Design review: a nanobody against a DUF4160 domain-containing protein

The target is a DUF4160 domain-containing protein from Methylobacteriaceae; the sequence shown may be one domain of it.

Target sequence: MGYARLPTVLRLGSLRVVIYPADHRPAHVHMIGDGNEAVFILGCPDGPIVLRENRGFAFATVRAIARDLAGHRAHLCESWRHIHG

Starting design, a nanobody, with residues numbered sequentially along the chain: QVQLQESGGGLVQAGGSLRLSCAASGRTSSLSAMGWFRQAPGTEREFVAAIDYRINVLYYADSVKGRFTISIDKAKNTVYLQMNSLKPEDTAVYYCAAEDFNEGDEFLDYWGQGTQVTVSS

Computed backbone of the complex, before any changes:
């Protein structure tokens, strides 16, 4: 009997992009890895991505993460919709 | 080269608002992001807010989210920082910064001279 523990919807190198089933609007993702966590509002479908919270990542790192997230926004917005409707 | 000119600083009572402006001039076509940093006496310069307008991303420090809003008028090469619900701990010199297309790790490419914001209790 397995548990459905798949909040990870994408991996970016050593970092996990996570959407928790219990989270609420606005659509957002958690970036988790290296002992750090950041939260980005996705702006689905066409709005800006907004860094909401950064716990531990250097600013240069969150900017690199944001560039990667921007390239995956359509997929992430779709994943949010599948999980939260 | 790029020159950055801040304006809009001043004295305001706690709970009040100010709008900072930063106009970029010179070879601005290479810029990819602009933002704001601040420094209070005896402290390190700290990030406040930024906009990366190539990829449409906004960044805010935790201490200012919900109160400050960054925006840009691309036709004027001017970034704005709308500061609402100001607190005495927001008192600092606010510096505009900009990033070149060669993308460094930080906003170290261009800096303005700073504008003082003072929030009285």
């Amino acid at each position: 009997m397995g548990y459905a523990r798949l909040p990870t919807v994408l991996r970016l190198g050593s970092l996990r992009v996570v959407i928790y089933p219990a989270d609420h609007r606005p659509a957002h993702v958690h970036m988790i890895g290296d002992g750090n966590e950041a939260v980005f509002i996705l702006g689905c479908p066409d709005g800006p991505i907004v860094l909401r919270e950064n716990r531990g990542f250097a600013f240069a790192t969150v900017r690199a993460i944001a560039r990667d997230l921007a390239g995956h926004r359509a997929h992430l917005c779709e994943s949010w919709r599948h999980i939260h409707g | 080269q790029v020159q950055l000119q801040e304006s809009g600083g001043g004295l305001v009572q706690a709970g009040g608002s100010l709008r900072l402006s930063c106009a970029a001039s010179g070879r601005t076509s290479s810029l990819s992001a602009m933002g704001w940093f601040r420094q209070a006496p005896g402290t390190e310069r700290e990030f406040v807010a930024a906009i990366d307008y190539r990829i449409n991303v906004l960044y805010y420090a935790d201490s200012v989210k919900g109160r400050f809003t960054i925006s840009i008028d691309k036709a004027k090469n001017t970034v704005y920082l709308q500061m609402n619900s100001l607190k005495p701990e927001d008192t600092a010199v606010y510096y505009c910064a900009a990033e070149d297309f060669n993308e460094g790790d930080e906003f170290l490419d261009y800096w303005g001279q700073g504008t003082q914001v003072t929030v009285s209790s």

Every structure and every binding effect described here is computed, not measured.

1. If we introduce L58→W/E106→D into the starting design, our first reference, what we will see is tighter predicted binding. L58, in CDR2, rests on target P48 and V50 and pairs through its backbone with I49 and L51. W58 keeps the pairing and stays against P48, though its contact with V50 drops out. D62 of the binder also gains a side-chain hydrogen bond to the backbone of target N54. In CDR3, E106 only grazes target R63, and D106 does not reach it. A broad aromatic ring probably suits proline, but the two mutations arrive together, so neither can claim the gain. This design becomes the reference.

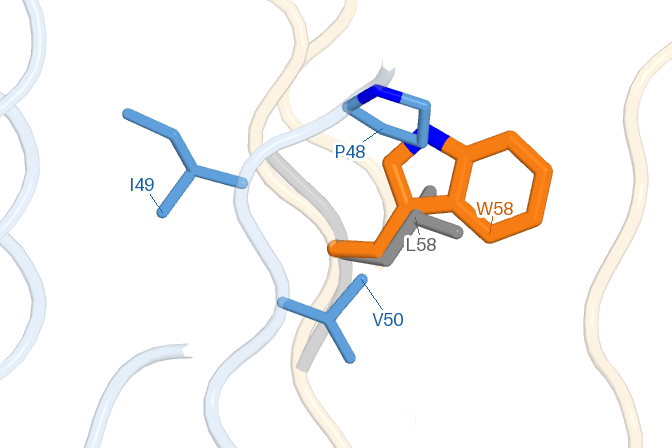
L58→W beside target P48, I49 and V50, with the old side chain in gray, the new one in orange and the target's residues in blue. The close-ups each come from a single predicted structure, whose polar contacts are dashed; the text follows the consensus of the predictions, so the two can differ.

2. Predicted affinity after I55→L/N56→W stands below that of the reference. Both residues are in CDR2. I55 sits against target R67 and A70, and L55 keeps only R67. N56 touches P48 and pairs with the backbone of I49; W56 keeps both, adds G47, and gains a hydrogen bond from its own backbone to R73. On balance the contacts grow, so they do not explain the drop. The lost touch on A70 is the only visible cost, and the pair cannot be separated here. The reference stays.

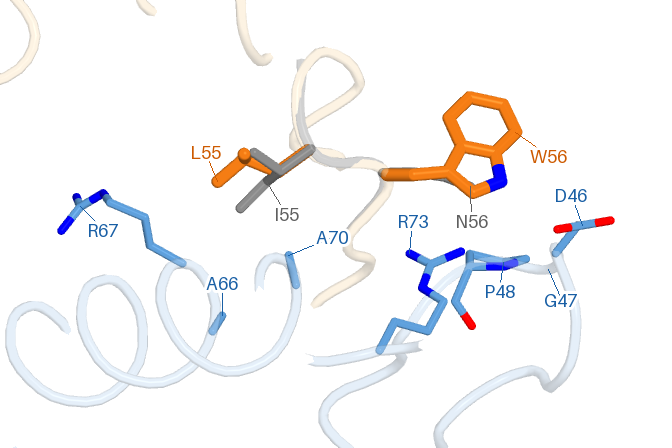
I55→L and N56→W near target G47, P48, R67, A70 and R73.

3. D52→E/V57→P against the target: the interface is likely much worse than that of the reference. In the reference, D52 of CDR2 forms a salt bridge with target R63, and V57 nestles against I49 and A66. With both changed, the model finds no dependable way to dock the binder, so the new contacts cannot be read. Glutamate keeps the negative charge, while proline gives up a backbone N–H and stiffens the chain, so proline may be the more disruptive of the two. That remains a guess, and the reference is unchanged.

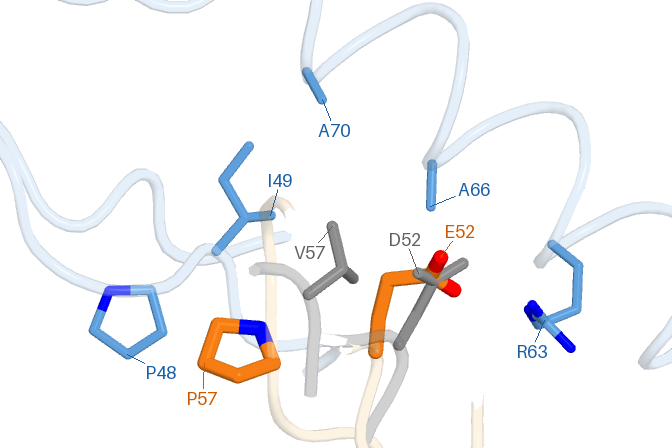
D52→E and V57→P laid onto the earlier design's pose, near target I49, R63 and A66.

4. If we introduce V57→F/Y59→Q, what we will see is much looser predicted binding. V57 is a small CDR2 side chain against target I49 and A66. Y59, two positions on, touches L51, F59, V62, R63 and A66 and also hydrogen-bonds to R63. The variant has no reliable predicted placement. Glutamine is polar and lacks an aromatic ring, so it probably serves this largely greasy patch poorly, but the bulkier F57 could share the blame. We keep the reference.

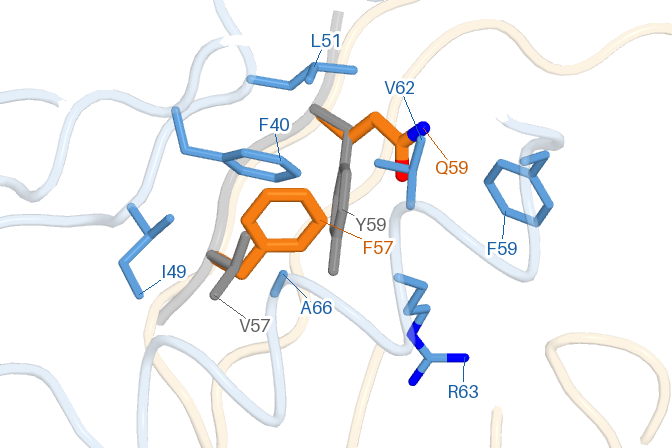
V57→F and Y59→Q near target I49, L51, F59, R63 and A66.

5. Predicted affinity after I55→W/Y59→R stands far below that of the reference. I55 covers target R67 and A70, while Y59 fills the patch around F59 and R63. Once again the binder has no settled position in the model. An arginine at 59 would bring positive charge towards R63, which is itself positive, and repulsion is a plausible cause. The larger W55 may contribute too, and nothing here separates them. The design is not carried forward.

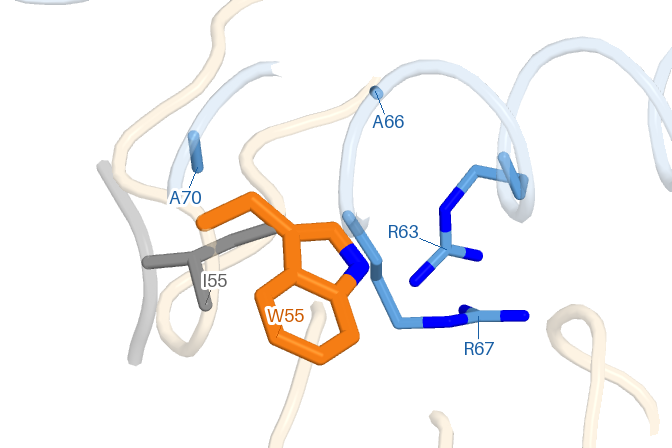
I55→W laid onto the earlier design's pose, near target R63, A66, R67 and A70.

6. D52→Y against the target: the interface is likely much worse than that of the reference. This mutation stands alone, so the result belongs to position 52. D52 offers R63 a negative charge; tyrosine has none, and the predicted complex loses its defined arrangement. The likely reason is the missing salt bridge, though tyrosine is also much larger than aspartate. The reference still holds D52.

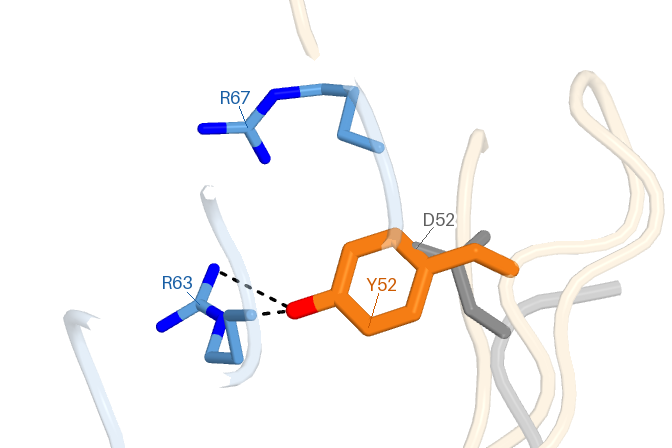
D52→Y near target R63 and R67.

7. If we introduce L108→Y, what we will see is looser predicted binding. L108 lies in CDR3 and makes no lasting contact with the target. Y108 gains only a glancing touch on F59, while Y59 of the binder loses its hydrogen bond to R63. The new tyrosine probably disturbs its neighbours more than it contributes itself. The reference keeps L108.

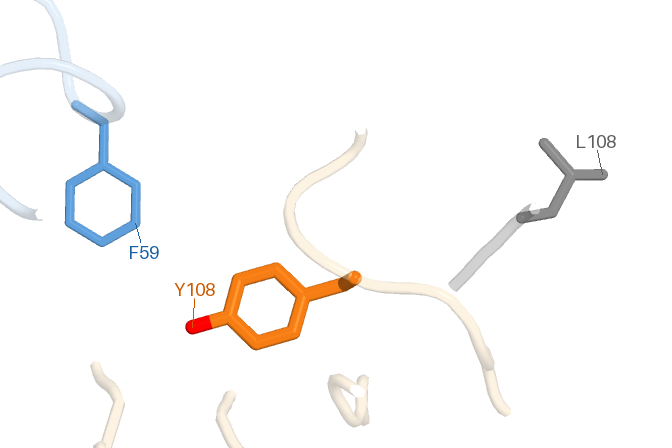
L108→Y near target F59, with the old binder laid onto the new pose.

8. Predicted affinity after F101→I stands about level with that of the reference. F101 is a CDR3 residue with no lasting contact on the target, and I101 has none either. Swapping one greasy side chain for another away from the interface plausibly changes little. With no gain to bank, the mutation is not carried forward.

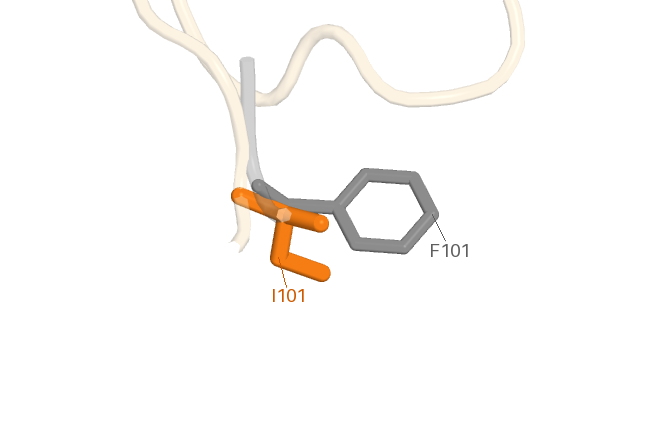
F101→I, where no target residue is close enough to be drawn.

9. N56→F/D105→G against the target: the interface is likely better than that of the reference. N56 touches P48 and pairs with the backbone of I49. F56 keeps both and spreads onto G47 and R73. D105, in CDR3, has no lasting target contact, and neither does G105. The wider contact of the aromatic ring is a reasonable explanation, although the effect of G105 is not isolated. Unlike the earlier tryptophan at 56, this phenylalanine comes with I55 intact. Both mutations enter the new reference.

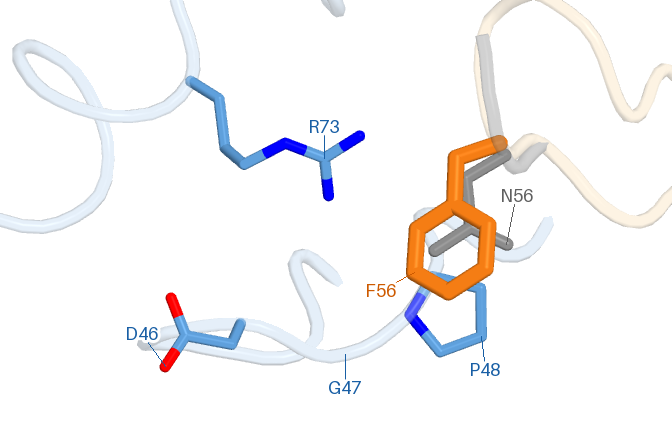
N56→F near target G47, P48 and R73.

10. If we introduce S30→R/L108→Y, what we will see is looser predicted binding. S30, in CDR1, is clear of the target, and so is R30. Y108 brushes F59 and R63, but F107 beside it gives up its contact with F59. One weak aromatic touch seems to have replaced a firmer one. R30 shows no contact that would explain any effect of its own. The reference remains as it was.

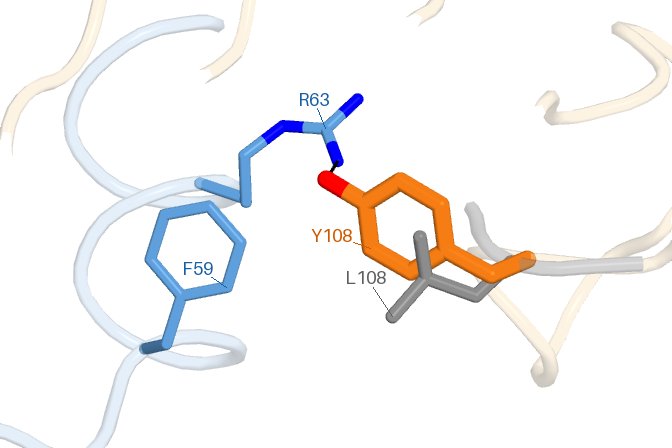
L108→Y near target F59 and R63.

11. Predicted affinity after L108→Y alone stands below that of the reference. Y108 again makes only light contact with F59 and R63. D106 gains a hydrogen bond from its backbone to R63, but the losses are heavier: the D52 salt bridge with R63, the Y59 hydrogen bond to R63, and the F107 contact with F59. The tyrosine probably crowds a region where other residues already do the work. L108 stays in the reference.

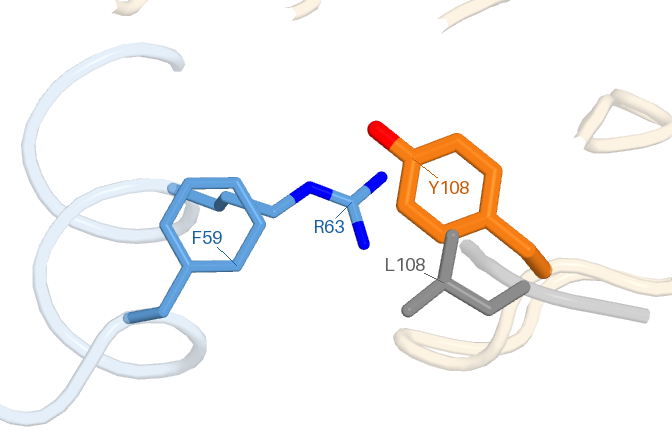
L108→Y, as a single mutation, near target F59 and R63.

12. W58→R/F107→L against the target: the interface is likely much worse than that of the reference. W58 lies on P48 and V50 and pairs through its backbone with I49 and L51; F107, in CDR3, covers F59. The variant loses any trustworthy docked position. Arginine puts a charge where the target offers proline and valine, and leucine removes an aromatic ring facing F59. Either could hurt, and the pair does not say which dominates. Neither is kept.

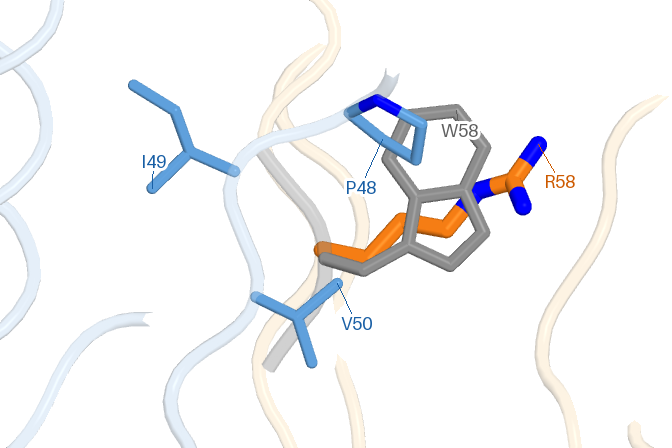
W58→R near target P48, I49 and V50.

13. If we introduce D52→G/F56→E, what we will see is much looser predicted binding. Glycine has no side chain with which to replace the D52 salt bridge to R63. F56 touches G47, P48 and R73, and glutamate exchanges that greasy ring for a charge. R73 might have welcomed a negative partner, yet the model yields no stable docking. The loss of D52 is a likely contributor, given the single mutation tried there before. The reference is unchanged.

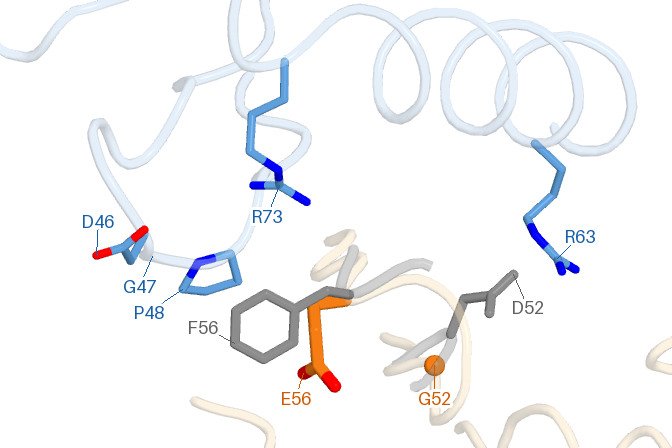
D52→G and F56→E laid onto the earlier design's pose, near target G47, P48, R63 and R73.

14. Predicted affinity after F107→E stands far below that of the reference. F107 rests on target F59, while E107 makes no lasting contact. The damage spreads: I55 loses its backbone hydrogen bond to R73, and Y59 loses both its touch on V62 and its hydrogen bond to R63. A charged side chain is probably a poor substitute for an aromatic one beside F59. As a single mutation, this ties the result to position 107, and F107 stays.

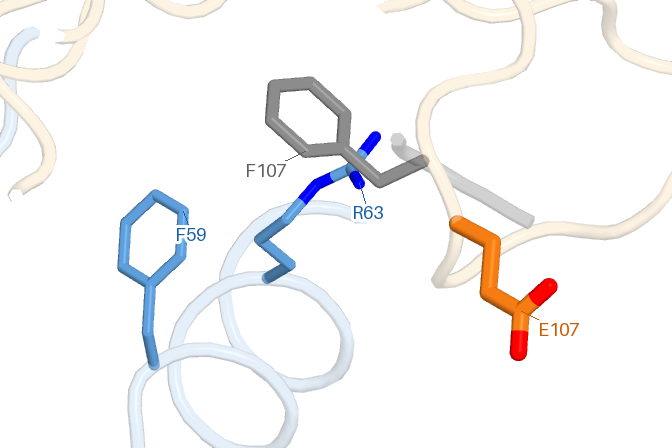
F107→E near target F59 and R63.

15. Y59→K against the target: the interface is likely much worse than that of the reference. Here Y59 changes alone, and the model can no longer place the binder with any confidence. Lysine lacks the ring that covers L51, F59, V62 and A66, and its positive charge is an unlikely match for R63. The reference retains Y59.

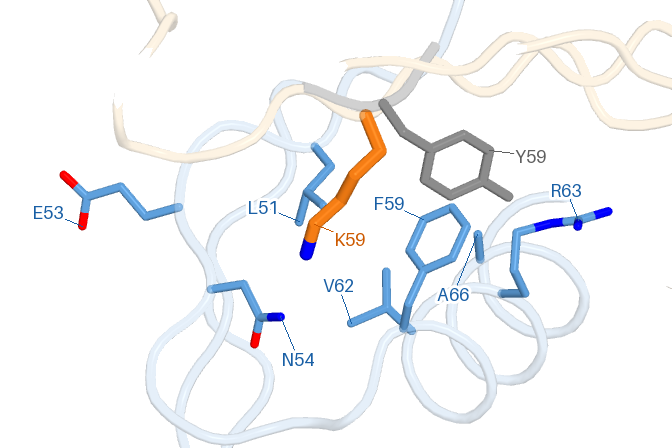
Y59→K laid onto the earlier design's pose, near target L51, F59, V62, R63 and A66.

16. If we introduce Y59→M/F107→Y, what we will see is much looser predicted binding. M59 still touches L51, F59, V62 and R63, but it loses A66 and the hydrogen bond to R63. Y107 holds F59 and adds R63, and F37 of the binder newly reaches F59. Meanwhile V57 lets go of both I49 and A66. Methionine is greasy but cannot replace the tyrosine's hydrogen bond, which may be part of the cost. The reference stands.

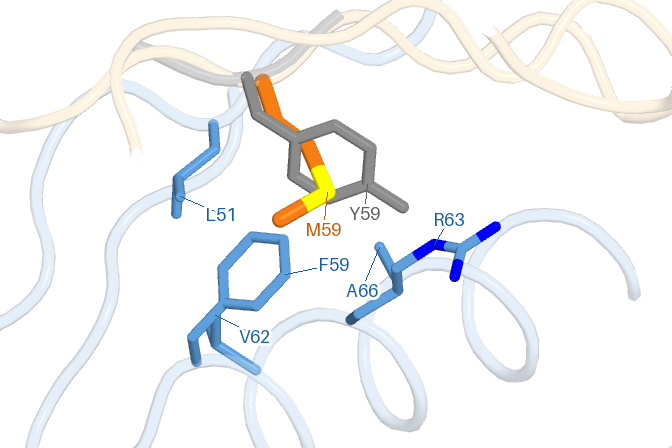
Y59→M near target L51, F59, V62, R63 and A66.

17. Predicted affinity after Y53→W stands above that of the reference. Y53 is in CDR2 but has no lasting contact with the target, and W53 has none either. The contacts therefore do not explain the gain. An indirect effect on the shape of the loop is possible, but nothing here shows it. The mutation is carried forward.

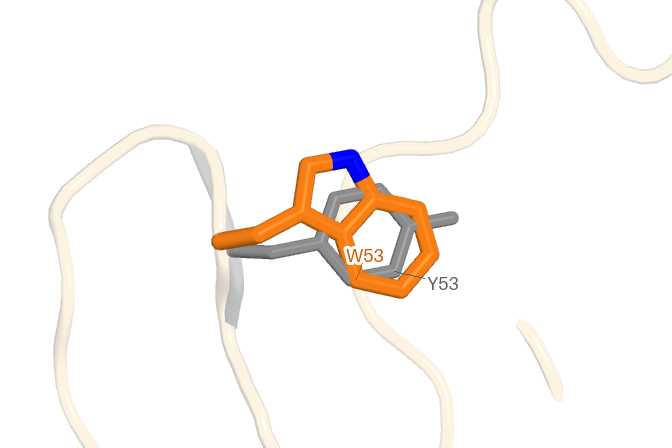
Y53→W, where no target residue is close enough to be drawn.

This last design is the best overall, and its predicted binding is far better than that of the starting design. It carries Y53→W, N56→F, L58→W, D105→G and E106→D.

Final design: QVQLQESGGGLVQAGGSLRLSCAASGRTSSLSAMGWFRQAPGTEREFVAAIDWRIFVWYYADSVKGRFTISIDKAKNTVYLQMNSLKPEDTAVYYCAAEDFNEGGDFLDYWGQGTQVTVSS

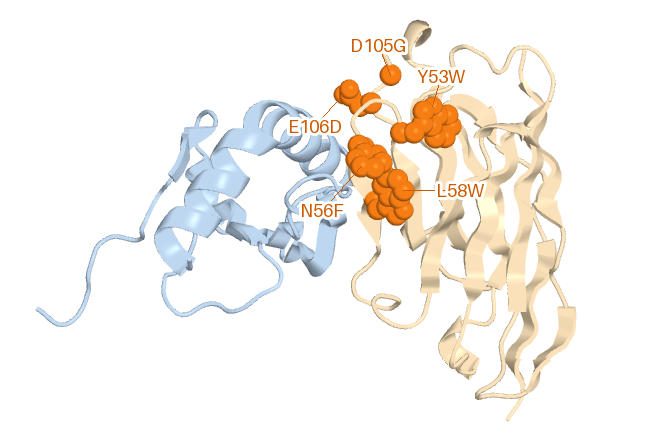
The whole final complex, with the target in pale blue, the binder in pale orange and the side chains that differ from the start as orange spheres.

What this target wants from a binder, as far as the predictions go, is a well-ordered CDR2. Position 59 favors tyrosine, which combines an aromatic face with a hydrogen bond to R63; lysine alone fails badly, and designs with glutamine, arginine or methionine there fare no better. Position 52 favors aspartate, to pair with R63. Positions 55 and 57 are best left as isoleucine and valine, though their replacements were only tried in pairs.

Along P48 and its neighbours, the predictions favor flat aromatic side chains: tryptophan at 58 and phenylalanine at 56. Both came in with a second mutation, so their individual credit is open. Charge at either position appears only in failed pairs.

In CDR3, keep phenylalanine at 107 and leucine at 108. The final model no longer shows F107 in firm contact with the target, so its role may be partly indirect. E99 forms a salt bridge with R63 and, like F47, Y60, D62 and K65 in the framework, was never varied; leaving them alone is the cautious choice. Binder R54 sits close to target R67, a pairing of like charges that also remains untested.

Above all, avoid adding positive charge near R63, and avoid trading the aromatic and greasy contacts around F59 for polar ones.